# Editing a minibinder against a Rhizobium Hpt domain-containing protein

The surface this binder covers, on an Hpt domain-containing protein from Rhizobium, is mostly helical and rich in leucine and isoleucine, with some polar side chains and adjoining loops. The binder, 63 residues long, lays two helices across it.

Target sequence: MDRTRRASISVCSPGLSFPERQIALRQIVDELQELCDGAPDPRPILLRLLHTIRASIISIAGADNDCWEDIIRELFQLRATMVRLRTEADIICH

Starting binder sequence: MKKKLLILLIILKLVLQVFIRIMKRMGKPSFKKDIKQLKKMLKEAEKAIKETKKKIKEDEANQ

The two are predicted to dock like this:
């Protein structure tokens, strides 16, 4: 990193973690969307919860911080848990 | 399909809990309002979970 420190501007700000951030957030959004599609009853509480979560994703995606690797790890673990619980819901329905 | 709704609410509760934890870890002052809103929604989700569990038990008792 030190050899190319001459400008540093073009290298990093959103790009340093950007692909990993986008992947983790996209996976959460995709799982939440599948949950919505699988819910036959429109429930106001579900819509409010989803709206709040989507707004929070936007805020998180725009934030700089030093702990992004830990955050990405937590998002992947969350997605894995969501997939497991969704599978359990499908089993209960049948 | 109250049991499926219950699991969906539990999933959404977990997402809220993780997002609160992430926002606290990021530590931006602008997140204070977001964290309060997430905590409020977490309480609403917990209420909905409790109510859904009660309805499932009532349905089973009435059959």

All structures and outcomes here are computed predictions, untested by experiment. Edits are always in the binder, and each mutant is compared with its parent, the best design so far. Only a mutant that does better replaces the parent.

## I22Y

Binder I22, in the first helix, rests against target I60, I71 and L75. The model suggests that I22Y leaves affinity lower than before. Tyrosine keeps target I71 and hydrogen-bonds to E74, but gives up I60 and L75. The polar bond seems poor payment for the lost hydrophobic fit.

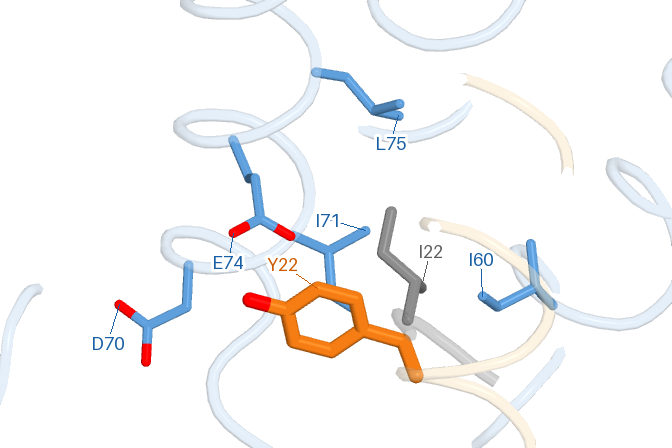
I22Y, with the old side chain gray, the new one orange, and target I60, I71, E74 and L75 blue. Throughout, dashed lines are the polar contacts of just the one model drawn; a bond that most other predictions lack is treated as absent in the text.

## M23A

Next door, binder M23 lies against target S56 and I60. What M23A does, basically, is reduce predicted binding. Alanine makes no lasting contact with the target, presumably because a methyl group cannot span the gap.

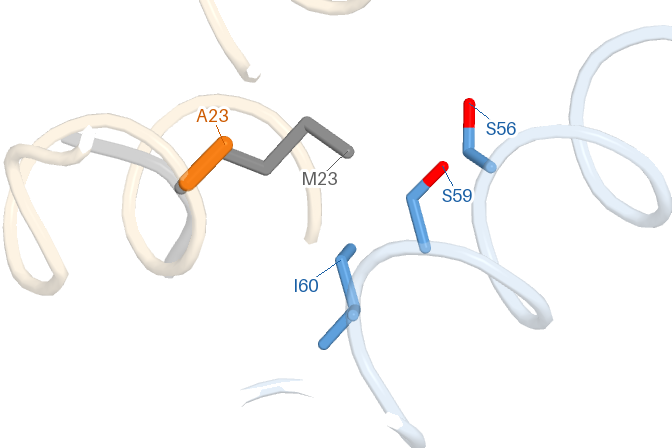
M23A beside target S56, S59 and I60.

## V15R

Midway along the first helix, binder V15 sits among target L32, I53, L78 and M82. V15R is expected to impair binding severely. The binder shifts, and arginine pairs with target E74 and hydrogen-bonds to Q77, while contacts with target G38, I92 and C93 disappear. The hydrophobic pocket probably accommodates a charge badly.

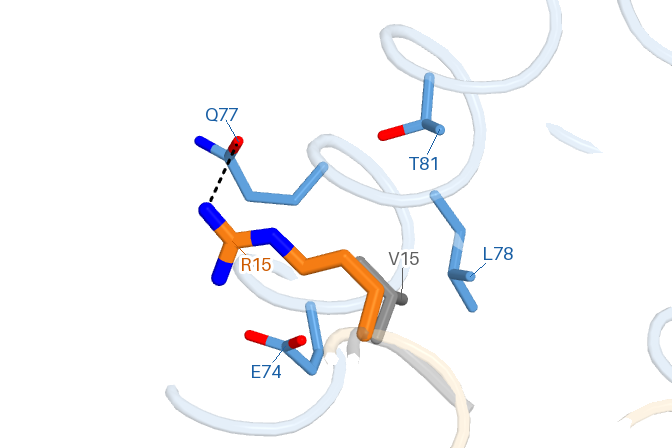
V15R with target E74, Q77, L78 and T81, the old binder overlaid on the new pose.

## L5I

Early in the first helix, binder L5 touches target R43 and L46. The L5I mutant is predicted to bind about as strongly as the parent. Isoleucine keeps only target R43, suggesting that the contact with L46 contributes little here.

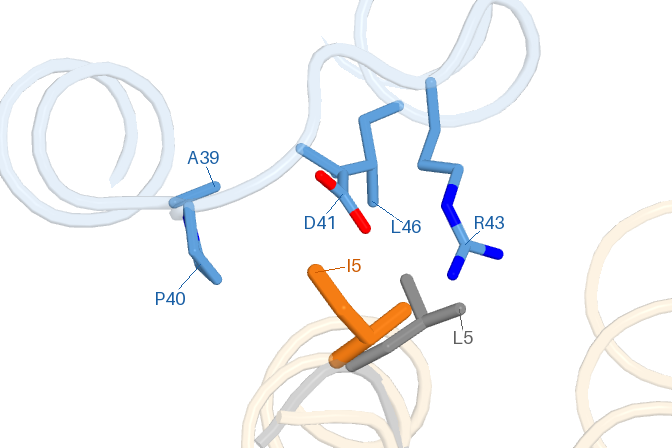
L5I near target P40, R43 and L46.

## V15M

This edit puts methionine where binder V15 meets target L32, I53, L78 and M82. With V15M, computed affinity roughly matches the parent's. Methionine trades target M82 for I28 and keeps the rest. The pocket apparently has room for a longer side chain if it is nonpolar.

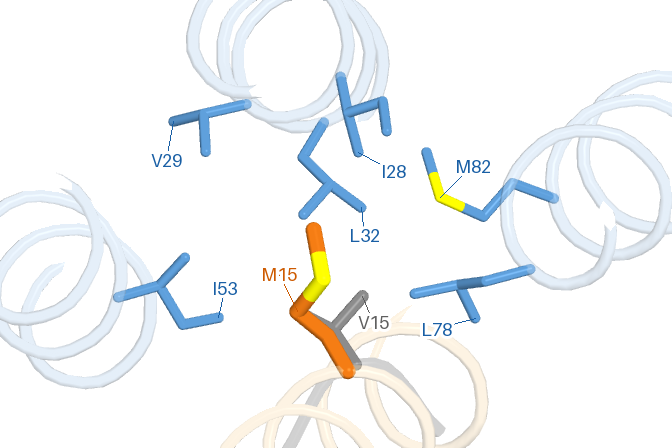
V15M among target I28, L32, I53, L78 and M82.

## M1I+I7V+L8A

At the binder's N-terminal end, M1 touches target C93, I7 touches target L85 and A89, and L8 touches target L35. The model suggests that M1I+I7V+L8A leaves affinity about where it was. Binder I1 only grazes target P40, while valine retains target A89 and alanine retains L35. That remaining contact may be enough.

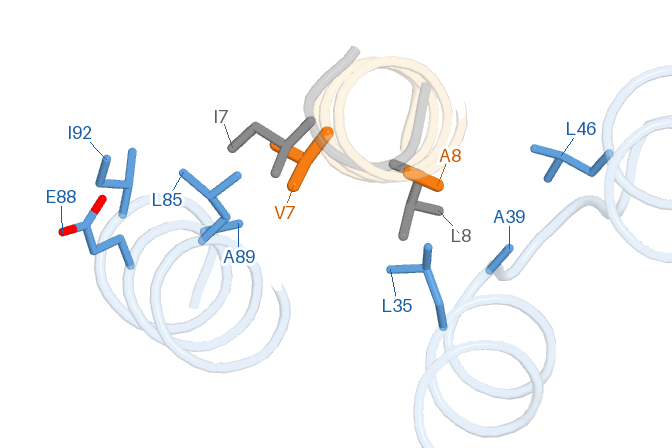
I7V and L8A with target L35, L85 and A89.

## I11W

Binder I11, in the first helix, nestles against target L35, M82 and L85. What I11W does is sharply reduce modelled binding. Tryptophan reaches target L32 but loses L85, as does binder I7, and binder K3 loses target I92. The large ring likely disturbs how this stretch of helix seats.

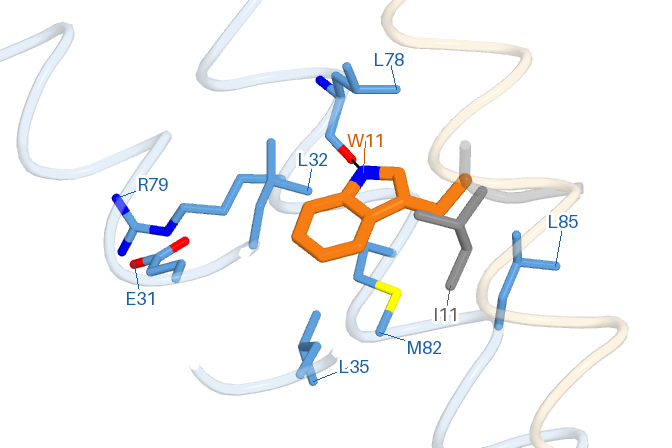
I11W among target L32, L35, M82 and L85.

## L8Y

A turn earlier, binder L8 contacts only target L35. L8Y probably improves binding, according to the model, and this mutant becomes the parent. Tyrosine keeps target L35 and extends to G38, A39 and A89, while binder K4 gains a salt bridge to target D90. Covering more of this end of the site may explain the gain.

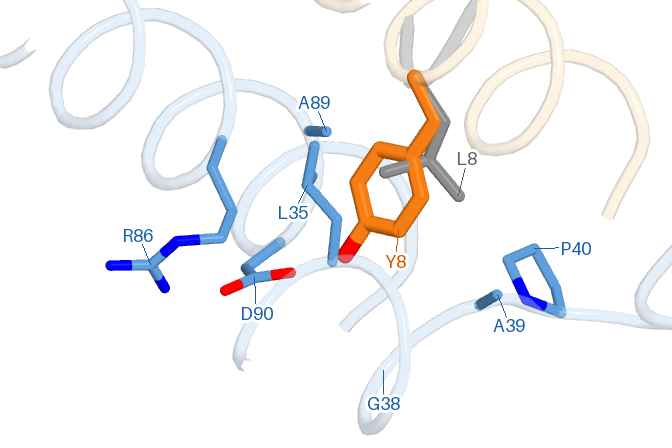
L8Y with target L35, G38, A39, A89 and D90.

## M1S+L12F+M41D

In the new parent, binder M1 touches target P40, and binder L12 meets target L35, L46, L49, L50 and I53. Binder M41, in the second helix, lies on target R48, L49 and T52. The M1S+L12F+M41D mutant is predicted to bind more strongly than the parent, and all three edits carry forward.

Serine makes only glancing contact. Phenylalanine keeps leucine's partners and adds target L32, while aspartate loses target R48 but hydrogen-bonds to T52. Fuller packing and the new bond are both plausible causes, and neither is tested alone.

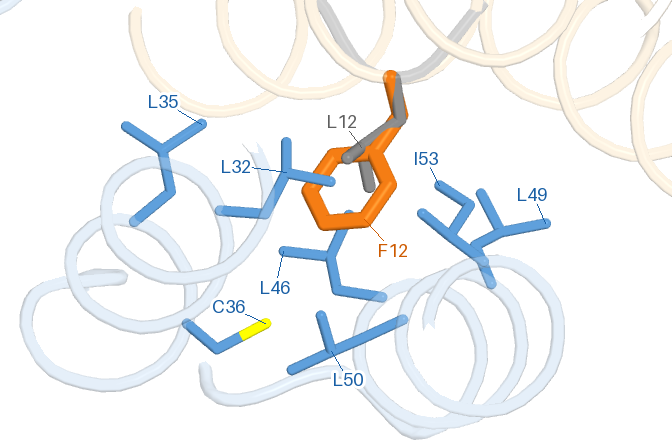
L12F among target L32, L35, L46, L49, L50 and I53.

## Y8I+L14V+R25K

Along the first helix, binder Y8 now touches target L35, A39 and A89, and binder L14 skims target L78, T81 and L85. Binder R25 contacts target C67 and forms a salt bridge with E74. With Y8I+L14V+R25K, predicted affinity stays near the parent's.

Isoleucine touches target L35, A39 and L46, valine grazes target L78, and lysine keeps arginine's partners. Reaching target A39 may matter more than having a ring, though the accompanying edits blur the comparison.

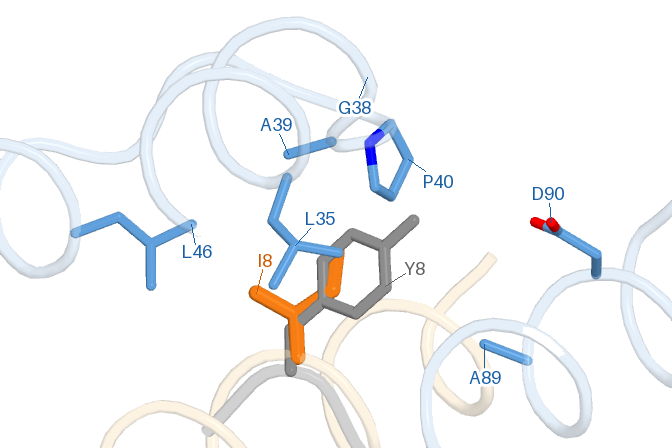
Y8I near target L35, A39, L46 and A89.

## E44G

Binder E44, in the second helix, touches target I45 and forms a salt bridge with R48. The model suggests that E44G leaves affinity essentially unchanged. Glycine loses the bridge and only brushes target I45. Salt bridges often net little because water solvates the separate charges well, which may apply here.

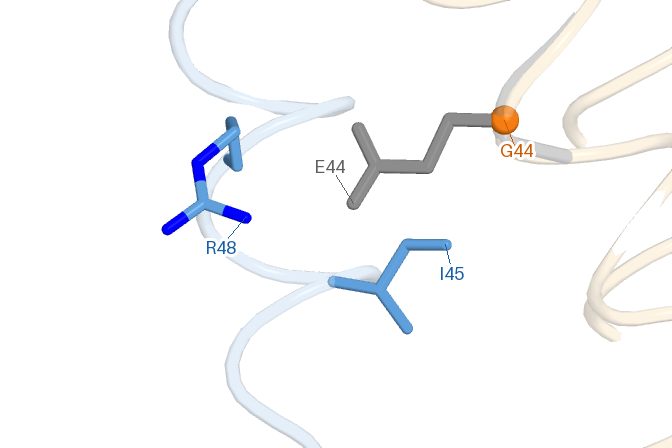
E44G beside target I45 and R48.

## K28W

Binder K28, in the loop between the helices, touches target A63. What K28W does is greatly reduce predicted binding. Tryptophan still touches A63, so local contacts do not explain the drop. Distant ones rearrange, with binder L5, L9 and F12 losing target R43, I45 and L35 respectively.

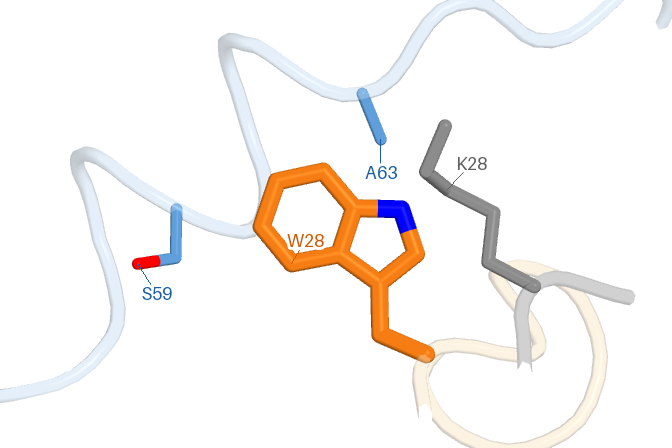
K28W near target S59 and A63.

## R25K

Binder R25, which lies against target C67 and pairs with E74, now changes alone. R25K probably makes no real difference to modelled binding. Lysine preserves both interactions, so either positive side chain seems to serve.

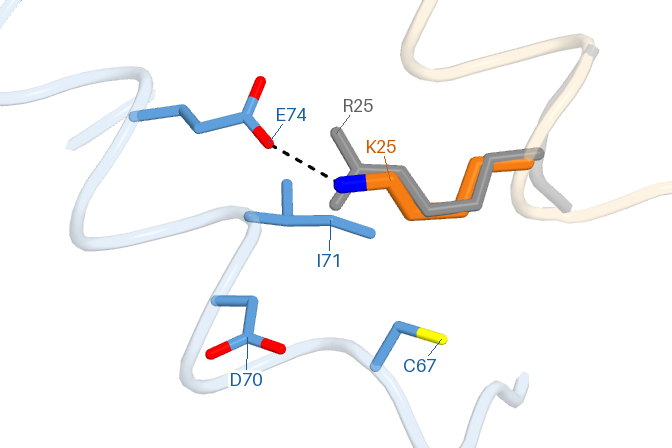
R25K with target C67 and E74.

## K3M+L5Y+D34L

Binder K3 and L5 touch target I92 and R43 respectively, and binder D34, in the second helix, hydrogen-bonds to target S59. The K3M+L5Y+D34L mutant is computed to bind about as strongly as the parent. Methionine makes only faint contact, tyrosine adds target I45 and L46, and leucine exchanges the hydrogen bond for contact with target S56. These positions may be tolerant, or gains and losses may cancel.

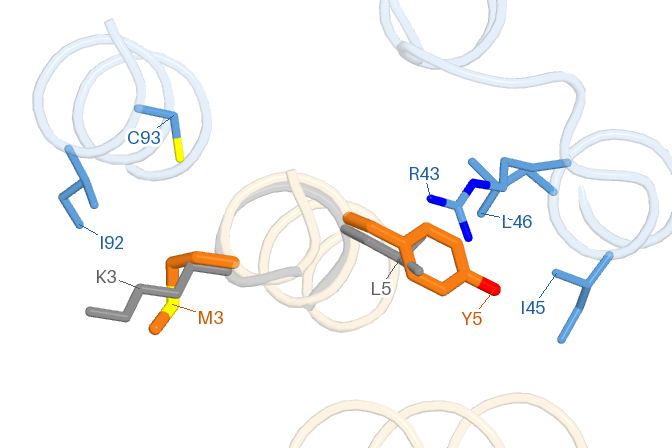
L5Y and K3M with target R43, I45, L46, I92 and C93.

## F19L

Binder F19, in the first helix, presses against target I28, I53, I57 and I60. With F19L, predicted affinity rises above the parent's, and the edit carries forward. Leucine keeps only target I53 and I57, so added contact cannot explain the gain. A smaller side chain may fit with less strain.

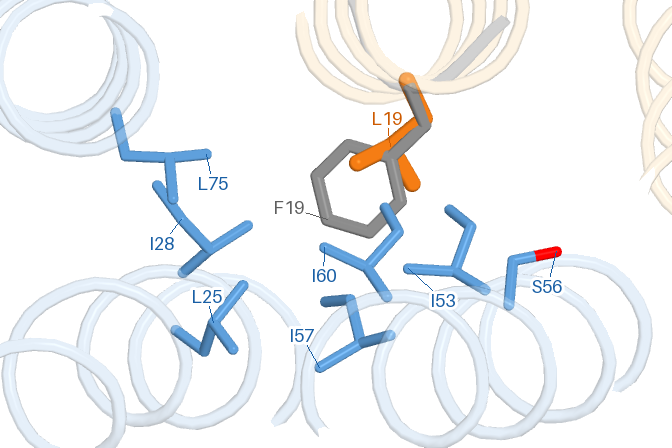
F19L among target I28, I53, I57 and I60.

## K28I

In this parent, binder loop residue K28 touches target A63 and hydrogen-bonds to the backbone of D64. The model suggests that K28I leaves affinity much as it was. Isoleucine keeps target A63 without the hydrogen bond. The charge thus looks dispensable, pointing to bulk or shape as tryptophan's problem here.

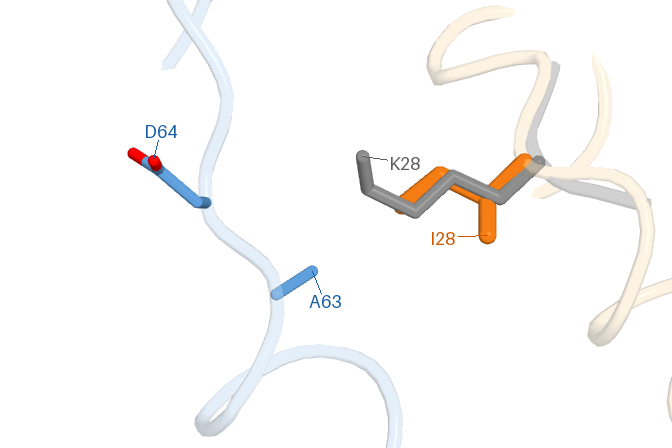
K28I beside target A63 and D64.

## V15R+D34P+E44K

Binder V15 is surrounded by target I28, L32, I53, L78 and M82. Binder D34 bonds to target S59, and binder E44 meets target I45 and R48. What V15R+D34P+E44K does is cut predicted binding steeply.

Arginine stays among hydrophobic residues, though it finds a salt bridge to target E31 and a hydrogen bond to the L75 backbone. Proline loses target S59, and lysine loses target R48. V15R is the likeliest cause, given its effect alone, but proline may also disturb the second helix.

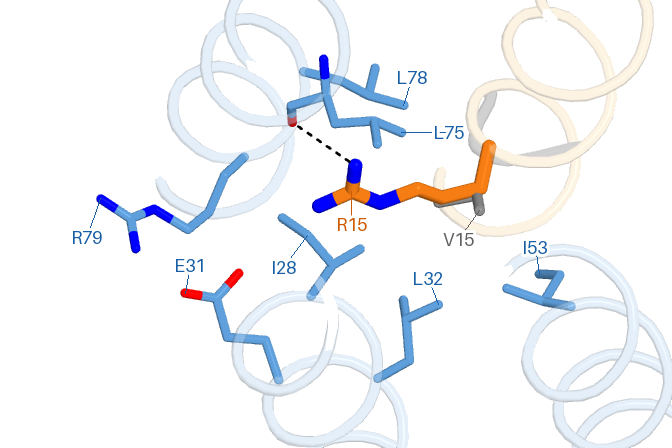
V15R with target I28, E31, L32, L75 and L78.

## L19V+M23N+D41S

Binder L19 contacts target I53 and I57, binder M23 contacts target S56 and I60, and binder D41 touches target L49 and bonds to T52. L19V+M23N+D41S is expected to make little difference to binding. Valine hardly reaches the target, but serine keeps the bond to target T52, and asparagine touches target I60 and hydrogen-bonds to S56. Retaining those partners may be why asparagine is tolerated here while alanine alone is not.

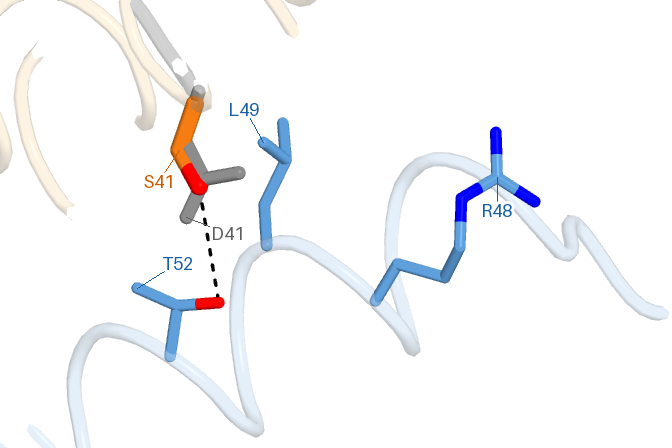
D41S near target R48, L49 and T52.

## M26W

At the end of the first helix, binder M26 lies against target I60, N65 and I71. The M26W mutant is predicted to bind less strongly than the parent. Tryptophan keeps those partners and adds target A63 and W68, so contacts alone do not account for the loss. Flexible methionine may suit this corner better than a rigid ring.

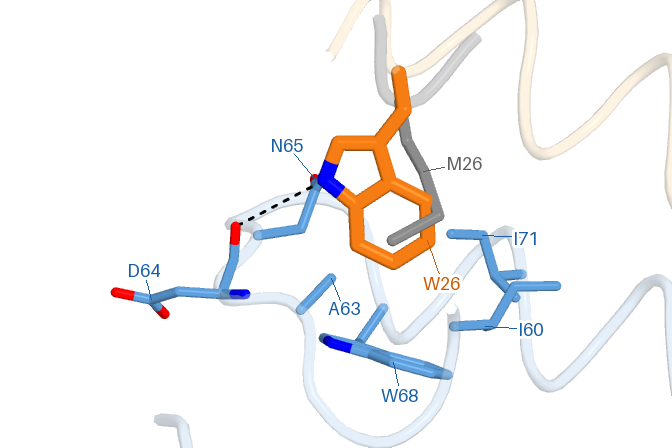
M26W among target I60, A63, N65, W68 and I71.

## The resulting design

The best design is the F19L mutant, which carries M1S+L8Y+L12F+F19L+M41D relative to the start. It is predicted to bind far better than the starting binder, and its interface is modelled with confidence.

Final binder sequence: SKKKLLIYLIIFKLVLQVLIRIMKRMGKPSFKKDIKQLKKDLKEAEKAIKETKKKIKEDEANQ

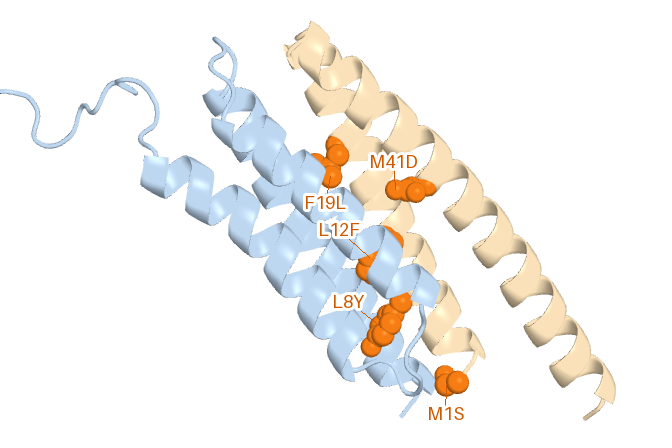
The final complex, with the target pale blue, the binder pale orange, and side chains that differ from the start as orange spheres.

## What this target wants from a binder

The predictions favor a first helix with a well-fitted hydrophobic face. That means aliphatic side chains at binder positions 11 and 22, valine or methionine at 15, leucine over phenylalanine at 19, and methionine at 26. Position 8 does best when it reaches target A39, as tyrosine does, and position 23 when it reaches target S56 and I60. Phenylalanine at 12 and aspartate at 41 are favored as part of a combined change, with their separate shares unknown.

Polar contacts look more negotiable. Arginine or lysine at binder position 25 pairs with target E74, and the charges at binder positions 28 and 44 can each go at little predicted cost. The predictions argue against arginine at 15, tyrosine at 22, alanine at 23, and tryptophan at 11, 26 or 28. On this surface, a side chain's fit appears to matter more than how much of the target it touches.